# Designing a binder for the helix and tyrosine loop of a CysO-cysteine peptidase

The target is a CysO-cysteine peptidase from Chloroflexota, possibly one domain of a longer protein, and the binder is a 64-residue minibinder.

Target sequence: MGHLDPETEPLDLTVEGARRILAHVQAEWPLEACGLLGGIGRRVLAVYPTRNELASPVRYRVHPEDLIRVIQELERQGWELVGIYHSHPHGPPAPSATDVAEAYYPEAVYVIAAPVHGEWRLRAFRIASGAVREVPIRLVE

Starting binder sequence: MEKEKRYIFELGDKAFELTEEQVNMLMAIDGMPPPFKTGNIDKFLEDFKEKFPNIKIKPIKKEK

Predicted structure:
């Protein structure tokens, strides 16, 4: 257990947390939605939907005030930033070149919500130094 | 540990106090290199002002 590769360790997301992400990204369609995932290690304890400052179907930027408030809330809770999510309303269900180039927080898991065969799906990735590795999402209680 | 500089971020009539580590997180999530990891603080402050004209950032001086 203690010698598992942290880069491939699953993201633990509750069913309720997944539903909250998916509800948010569907409500914002056809615009990209974005938000933050707080918790401990790879365990998500809270989903923080944020405004997309760009209001764009092909790009996202977490609204600066929302971002600051979540960072301070994480400190108050004694939590970490476990993940960052955004949607690709028209696919693909993987990080874009821009997503990779702008991924400066390798400690977090990047979660992409996108339609696959007409159904919204979540996929999680570690992005560091231009390299992308998919990690499993483990739905928990 | 509590010796790192802190910064005030002003948005309109609101003000937020962030540590250097929190500023690094904020910038990294915004898709920019974390300034207190790279050591290019002065360049960061100039670029930040251009990118976030509605946010004023000021270092907080420590009591001697």
């Amino acid at each position: 257990m203690g010698h598992l590769d942290p880069e491939t360790e699953p993201l633990d997301l509750t069913v309720e947390g997944a539903r909250r992400i998916l509800a948010h990204v569907q409500a914002e369609w056809p615009l990209e939605a974005c938000g933050l995932l707080g918790g401990i290690g790879r365990r998500v304890l809270a989903v923080y939907p944020t405004r997309n400052e760009l209001a764009s179907p092909v790009r996202y930027r977490v609204h600066p005030e929302d971002l600051i408030r979540v960072i301070q809330e994480l400190e108050r809770q004694g939590w970490e930033l476990v993940g960052i999510y955004h949607s690709h309303p028209h696919g693909p269900p993987a990080p874009s070149a821009t997503d990779v180039a702008e991924a400066y927080y390798p400690e977090a898991v990047y979660v992409i919500a996108a339609p696959v065969h007409g159904e919204w799906r979540l996929r999680a990735f570690r992005i560091a130094s231009g390299a992308v590795r998919e990690v499993p999402i483990r739905l928990v209680e | 540990m509590e010796k790192e500089k802190r910064y005030i971020f002003e948005l309109g009539d609101k003000a937020f106090e962030l540590t250097e580590e929190q500023v690094n997180m904020l910038m990294a999530i915004d898709g920019m290199p974390p300034p207190f990891k790279t050591g290019n603080i002065d360049k960061f402050l100039e670029d930040f002002k251009e990118k976030f004209p509605n946010i004023k950032i000021k270092p907080i001086k420590k009591e001697k």

## The site and the starting interface

The site centers on a target helix running from Pro64 to Glu75. One side of it is greasy (Leu67, Ile68, Ile71), while Glu65, Arg69, Gln72 and Glu75 add charge and polarity. Strand residues Leu36, Leu81 and Ile84 extend the greasy surface. Around it lie Arg61 and Val62 in one loop, Tyr104 and Tyr105 in another, and Glu102 at a helix end.

The starting binder laid two strands and its first helix against this surface. Phe9, Leu11, Lys14, Phe16, Glu17 and Leu18 came from the strands; Gln22, Met25, Leu26, Ala28, Ile29 and Asp30 came from the helix. Pro33 and Pro34 met Tyr104, and Phe52 and Ile55 sat near Pro64.

The structures and the outcomes alike are computed, and no experiment has yet checked any of them. Each variant is compared with the reference, meaning the best design so far.

## The proline loop and the second strand

The first variant carried P33F, in the loop after the binder's first helix. It ranked worse, so the starting design stayed the reference. Pro33 had rested against the target's Tyr104, whereas Phe33 scarcely reached it. An aromatic side chain might have been expected to suit a tyrosine, but here the larger ring probably did not fit the space that proline had filled.

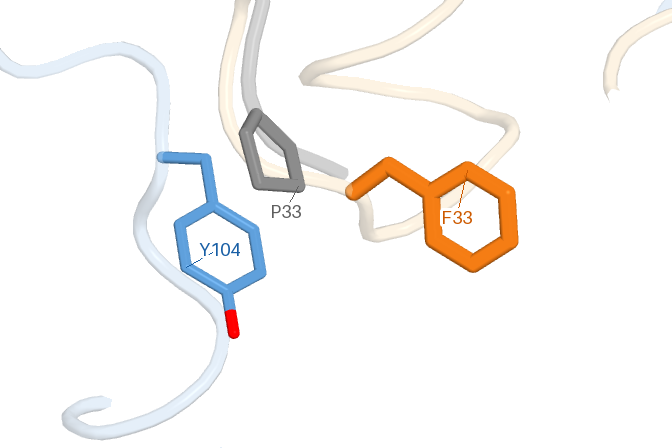
P33F in close-up, with the old side chain in gray, the new one in orange and the target's Tyr104 in blue. Dashes in these pictures mark polar contacts in a single prediction; the text goes by what most predictions agree on, which may be fewer bonds.

Next came F16R, on the binder's second strand. The calculation disfavored it, and the reference was unchanged. Phe16 had covered the target's Ile68, Arg69 and Gln72. The model found no reliable placement for Arg16, so its contacts cannot be read. A likely reason for the loss is charge: the swap put a positive side chain where a neutral aromatic one had lain beside Arg69.

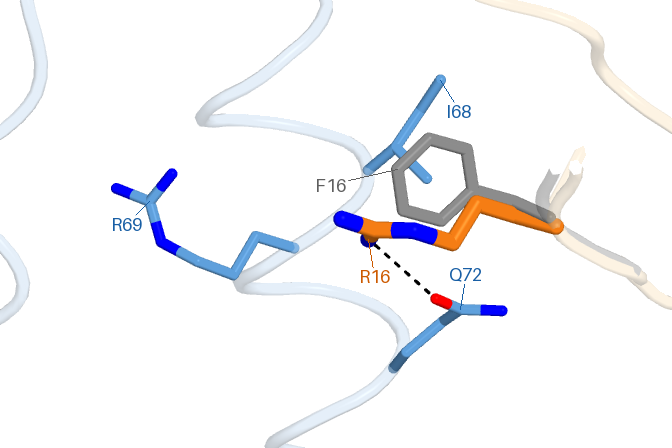
F16R in close-up, with the target's Ile68, Arg69 and Gln72.

## The first helix, facing Ile71 and Glu75

Q22N shortened a polar side chain on the binder's first helix. It ranked about level with the reference, which was kept. Gln22 had touched the target's Ile71 and hydrogen-bonded to Glu75, and Asn22 did both as well. The two side chains share the same amide group, which probably explains why so little changed.

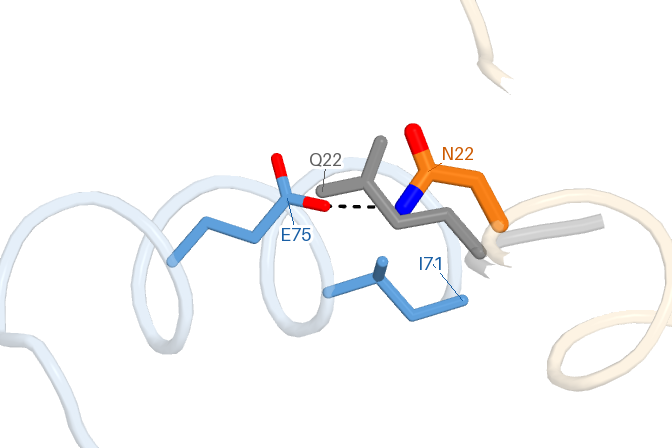
Q22N in close-up, with the target's Ile71 and Glu75.

M25H changed a residue one helical turn further along. It was predicted to impair binding and was not carried forward. Met25 had lain against the target's Ile71, Leu81 and Tyr105, a largely greasy setting. His25 had no dependable modelled position. Histidine is more polar than methionine, and that may have made it a poorer match for these neighbors.

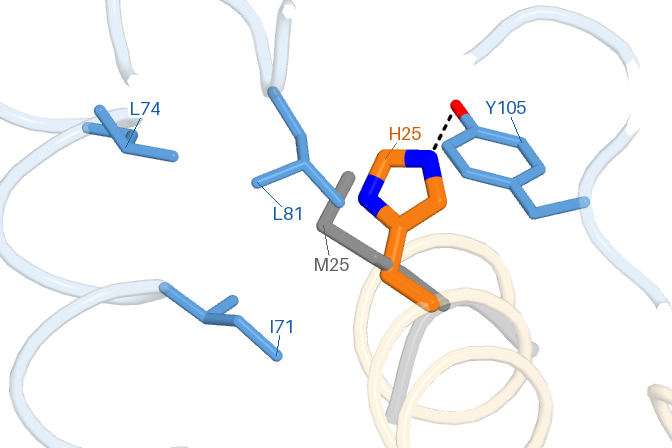
M25H in close-up, with the target's Ile71, Leu74, Leu81 and Tyr105.

Q22W returned to position 22 with a much larger side chain. It ranked far worse, and the reference stood. Gln22's hydrogen bond to the target's Glu75 is one that an amide can make and that Asn22 had preserved. Trp22 could not be placed with confidence. Its bulk was probably too great for a spot that had accepted two modest amides.

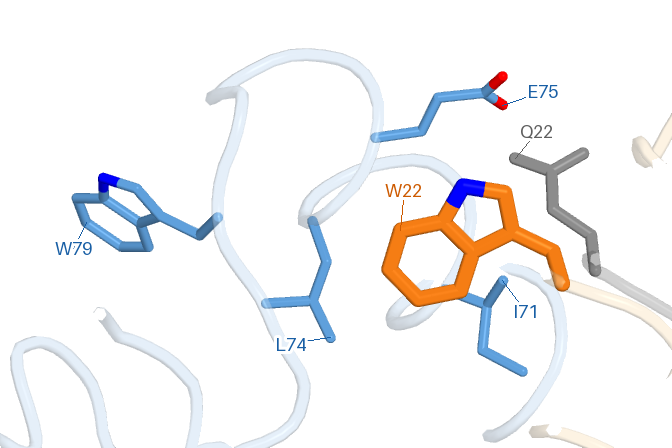
Q22W in close-up, with the target's Ile71, Leu74, Glu75 and Trp79.

## Strand 2 and the binder's second helix

E17L replaced an acidic residue on the binder's second strand. The calculation saw no real difference, so the reference remained. Glu17's link to the target was a hydrogen bond from its backbone to Gln72, not a contact of its side chain. In the variant that bond was no longer seen, and Leu17 hardly met Gln72. The even ranking suggests that neither the acid nor this one bond mattered much.

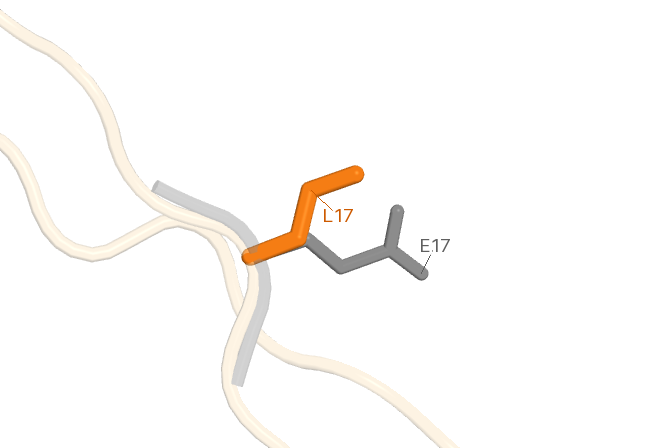
E17L in close-up, with no target residue near enough to be drawn.

F44D altered the binder's second helix at a position with no steady contact to the target. It ranked about the same and was not adopted. Asp44 made no steady contact either, though Leu26 lost its touch on the target's Ile71. A position that does not meet the target offers little direct influence on the interface, which fits the flat result.

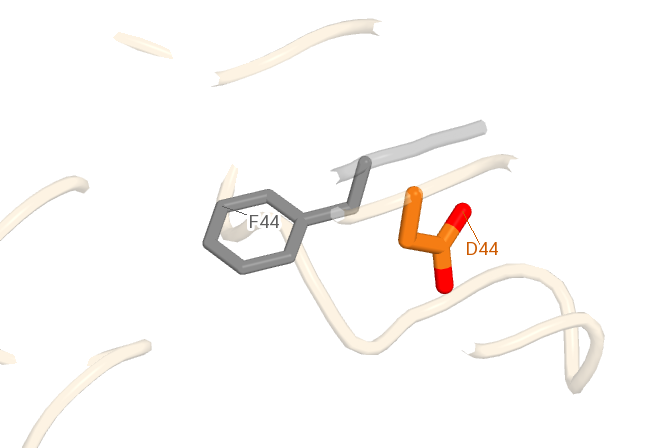
F44D in close-up, with the old binder laid onto the new pose and no target residue near enough to be drawn.

## Position 26, over the greasy face of the target helix

L26S put a small polar residue at the center of the binder's first helix. It ranked about even with the reference, which was retained. Leu26 had covered the target's Leu67, Ile68 and Ile71; Ser26 kept only Leu67. Nearby, the side chain of Asp30 gave up its salt bridge with Arg61 and hydrogen-bonded to the backbone of Val62. Losing so much greasy contact would usually be expected to cost something, and the contacts do not explain why it did not here.

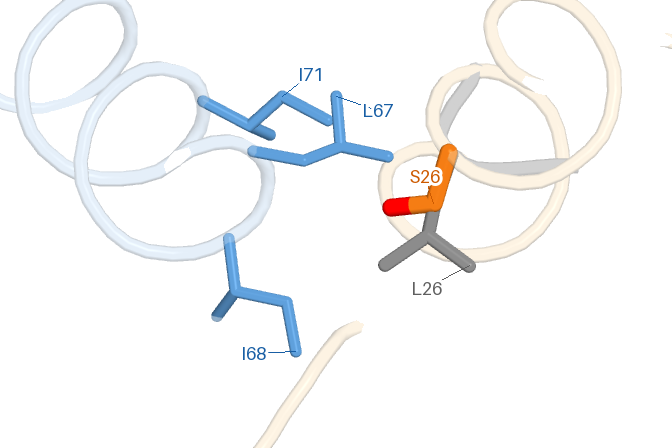
L26S in close-up, with the target's Leu67, Ile68 and Ile71.

L26F placed an aromatic ring at the same position. It ranked far better and became the new reference. Phe26 held all three of leucine's contacts and added the target's Pro64, while the binder's Lys51 now lay along Arg61. Leu18 lost Gln72 and Met25 lost Leu81, so the gain came despite some losses. The likeliest reason is that the larger nonpolar side chain covered more of the greasy helix face.

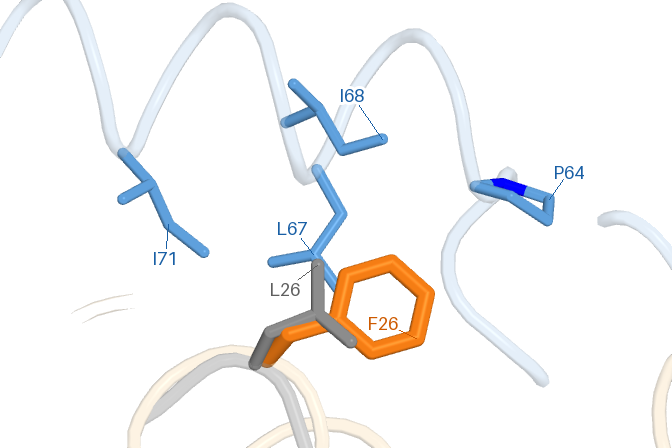
L26F in close-up, with the target's Pro64, Leu67, Ile68 and Ile71.

## The end of the helix, beside the tyrosines

I29W, built on the L26F design, enlarged a residue near the end of the binder's first helix. It ranked far worse, and the L26F design remained the reference. Ile29 had been surrounded by the target's Leu36, Leu67, Leu81, Ile84 and Tyr105. Trp29 kept all of these but Ile84, yet Ala28 lost Tyr104, and Lys51 and Phe52 both lost Arg61. The bulky ring was probably too large for this enclosed spot and disturbed the contacts around it.

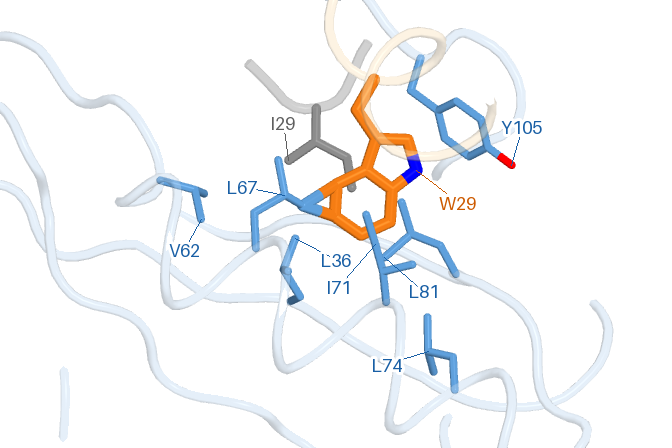
I29W in close-up, with the target's Leu36, Val62, Leu67, Ile71, Leu74, Leu81 and Tyr105.

A28M lengthened the neighboring side chain. It was predicted to improve binding, and the design with both L26F and A28M became the reference. Ala28 had touched the target's Tyr104 and Tyr105, and Met28 met the same pair. Ile29 gained Ile71 while Phe26 lost it. Methionine's longer nonpolar side chain can probably cover more of the two aromatic rings than alanine's single methyl group.

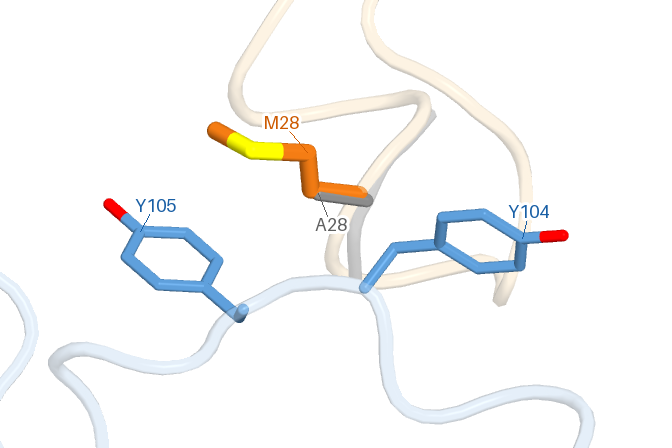
A28M in close-up, with the target's Tyr104 and Tyr105.

## The two strands, near Glu65

L11I exchanged one greasy side chain for another of equal size on the binder's first strand. It came out level with the reference, which did not change. Leu11 had rested on the target's Pro64, Glu65 and Ile68; Ile11 kept the first two and lost Ile68. The similar size and greasiness of the two residues probably account for the similar ranking.

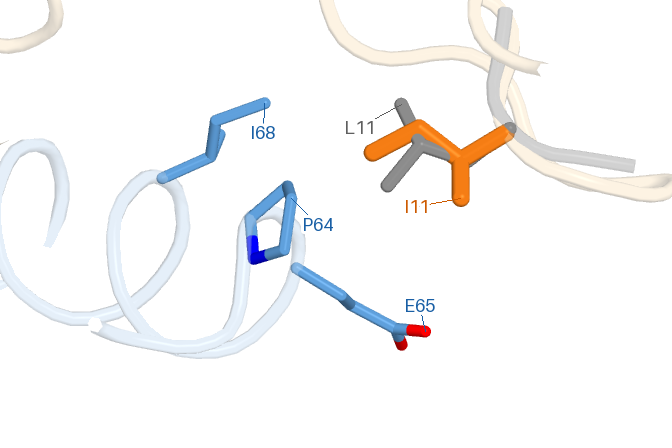
L11I in close-up, with the target's Pro64, Glu65 and Ile68.

P33R came back to the proline loop, this time with a long, positively charged side chain. It ranked worse and was dropped. Arg33 still lay against the target's Tyr104, as Pro33 had, so a lost contact cannot be the explanation. Proline's stiffness may be what counted, since it can help a loop hold its shape.

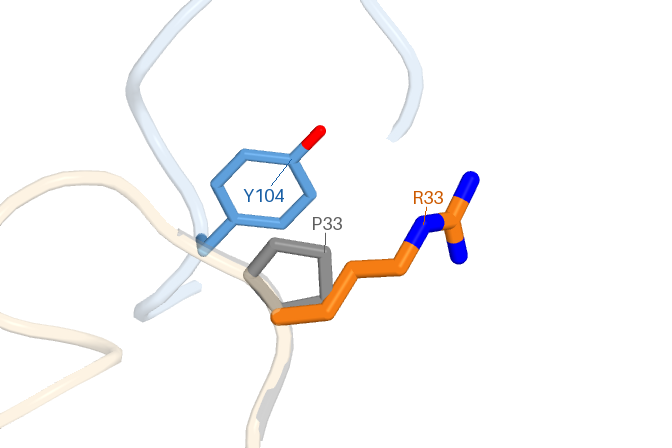
P33R in close-up, with the target's Tyr104.

K14L removed a positive charge from the binder's second strand. The calculation disfavored it strongly, and the reference was kept. Lys14 had formed a salt bridge with the target's Glu65, although it also sat near the like-charged Arg69. Leu14 had no trustworthy placement. The most probable cost is the salt bridge, which leucine cannot make.

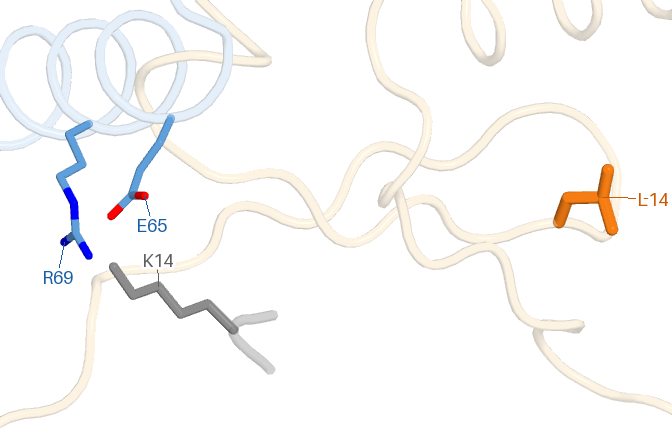
K14L in close-up, with the variant laid onto the earlier design's pose and the target's Glu65 and Arg69 shown.

## The turn after the helix, and Ile29 again

G31P stiffened the point where the binder's first helix gives way to the loop. It ranked far worse and was not kept. Gly31 had only grazed the target's Glu102 and Tyr104, and Pro31 actually settled against Glu102. Elsewhere, Ile29 lost Leu36 and Tyr105, and Lys51 lost Arg61. Glycine is the most flexible residue and proline the most rigid, so the turn probably could not keep its shape.

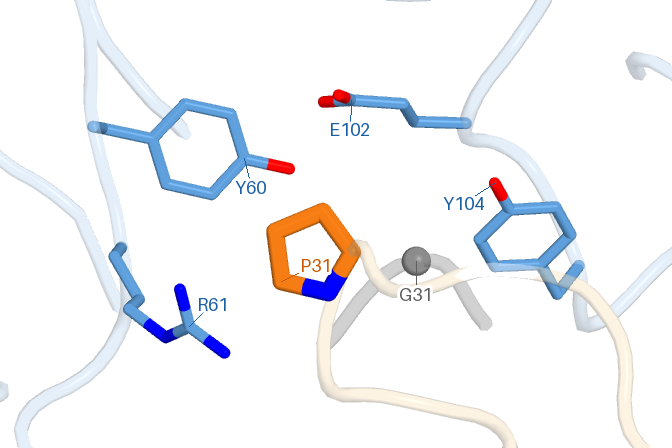
G31P in close-up, with the target's Tyr60, Arg61, Glu102 and Tyr104.

P33T tried a small polar residue in the proline loop. It too ranked worse, leaving the reference in place. Thr33 kept the contact with the target's Tyr104, just as Arg33 had. Again, the loss of proline's rigidity is a plausible cause, while touching Tyr104 was evidently not enough.

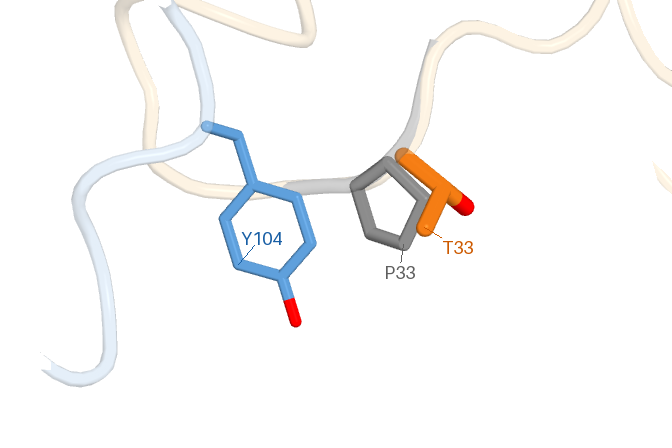
P33T in close-up, with the target's Tyr104.

I29V trimmed the greasy side chain at position 29. It was predicted to bind about as well as the reference, which was retained. Val29 met the target's Val62, Leu67 and Tyr105, fewer residues than Ile29 had reached. Met25 regained Leu81 and Phe26 regained Ile71, which may have offset the loss.

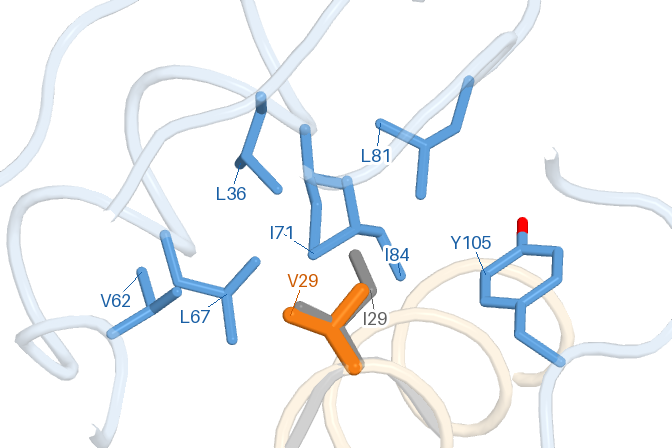
I29V in close-up, with the target's Leu36, Val62, Leu67, Ile71, Leu81, Ile84 and Tyr105.

## The final design

The best design overall carried L26F + A28M, and it ranked far better than the starting binder.

Final binder sequence: MEKEKRYIFELGDKAFELTEEQVNMFMMIDGMPPPFKTGNIDKFLEDFKEKFPNIKIKPIKKEK

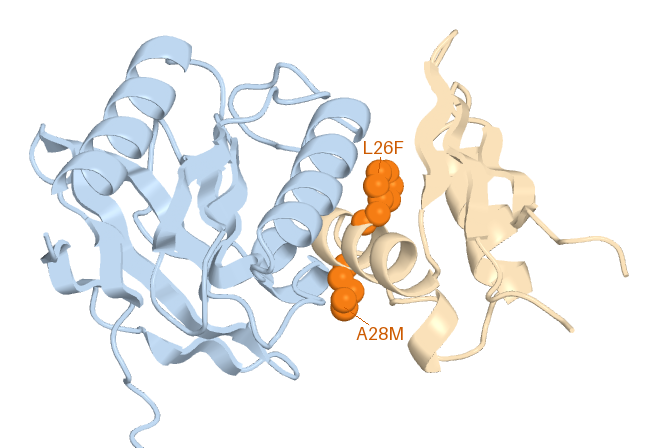
The whole final complex, with the target in pale blue, the binder in pale orange and the side chains that differ from the start as orange spheres.

## What this target wants from a binder

The predictions favor a broad nonpolar side chain over the target helix. At position 26, phenylalanine ranked far above leucine, against Pro64, Leu67 and Ile68. Serine there ranked level with leucine, so the case is for the aromatic ring rather than for greasiness alone. Beside Tyr104 and Tyr105, methionine at position 28 was favored over alanine, though this was tested only with Phe26 already present.

Size has limits. Position 29, enclosed by Leu36, Leu67, Leu81 and Ile84, accepted isoleucine or valine but not tryptophan. Position 22, near Ile71 and Glu75, accepted glutamine or asparagine but again not tryptophan. Position 25 favored methionine over histidine, and position 11 took leucine or isoleucine equally well.

Charge should match its surroundings. The predictions favor keeping Lys14 opposite Glu65 and avoiding an arginine at position 16, close to Arg69. Each of these rests on a single swap.

The loop after the helix is best left alone. Pro33 outranked phenylalanine, arginine and threonine, even where contact with Tyr104 survived, and Gly31 strongly outranked proline. Positions 17 and 44 tolerated the one change tried at each, so they look like freer places to vary the sequence.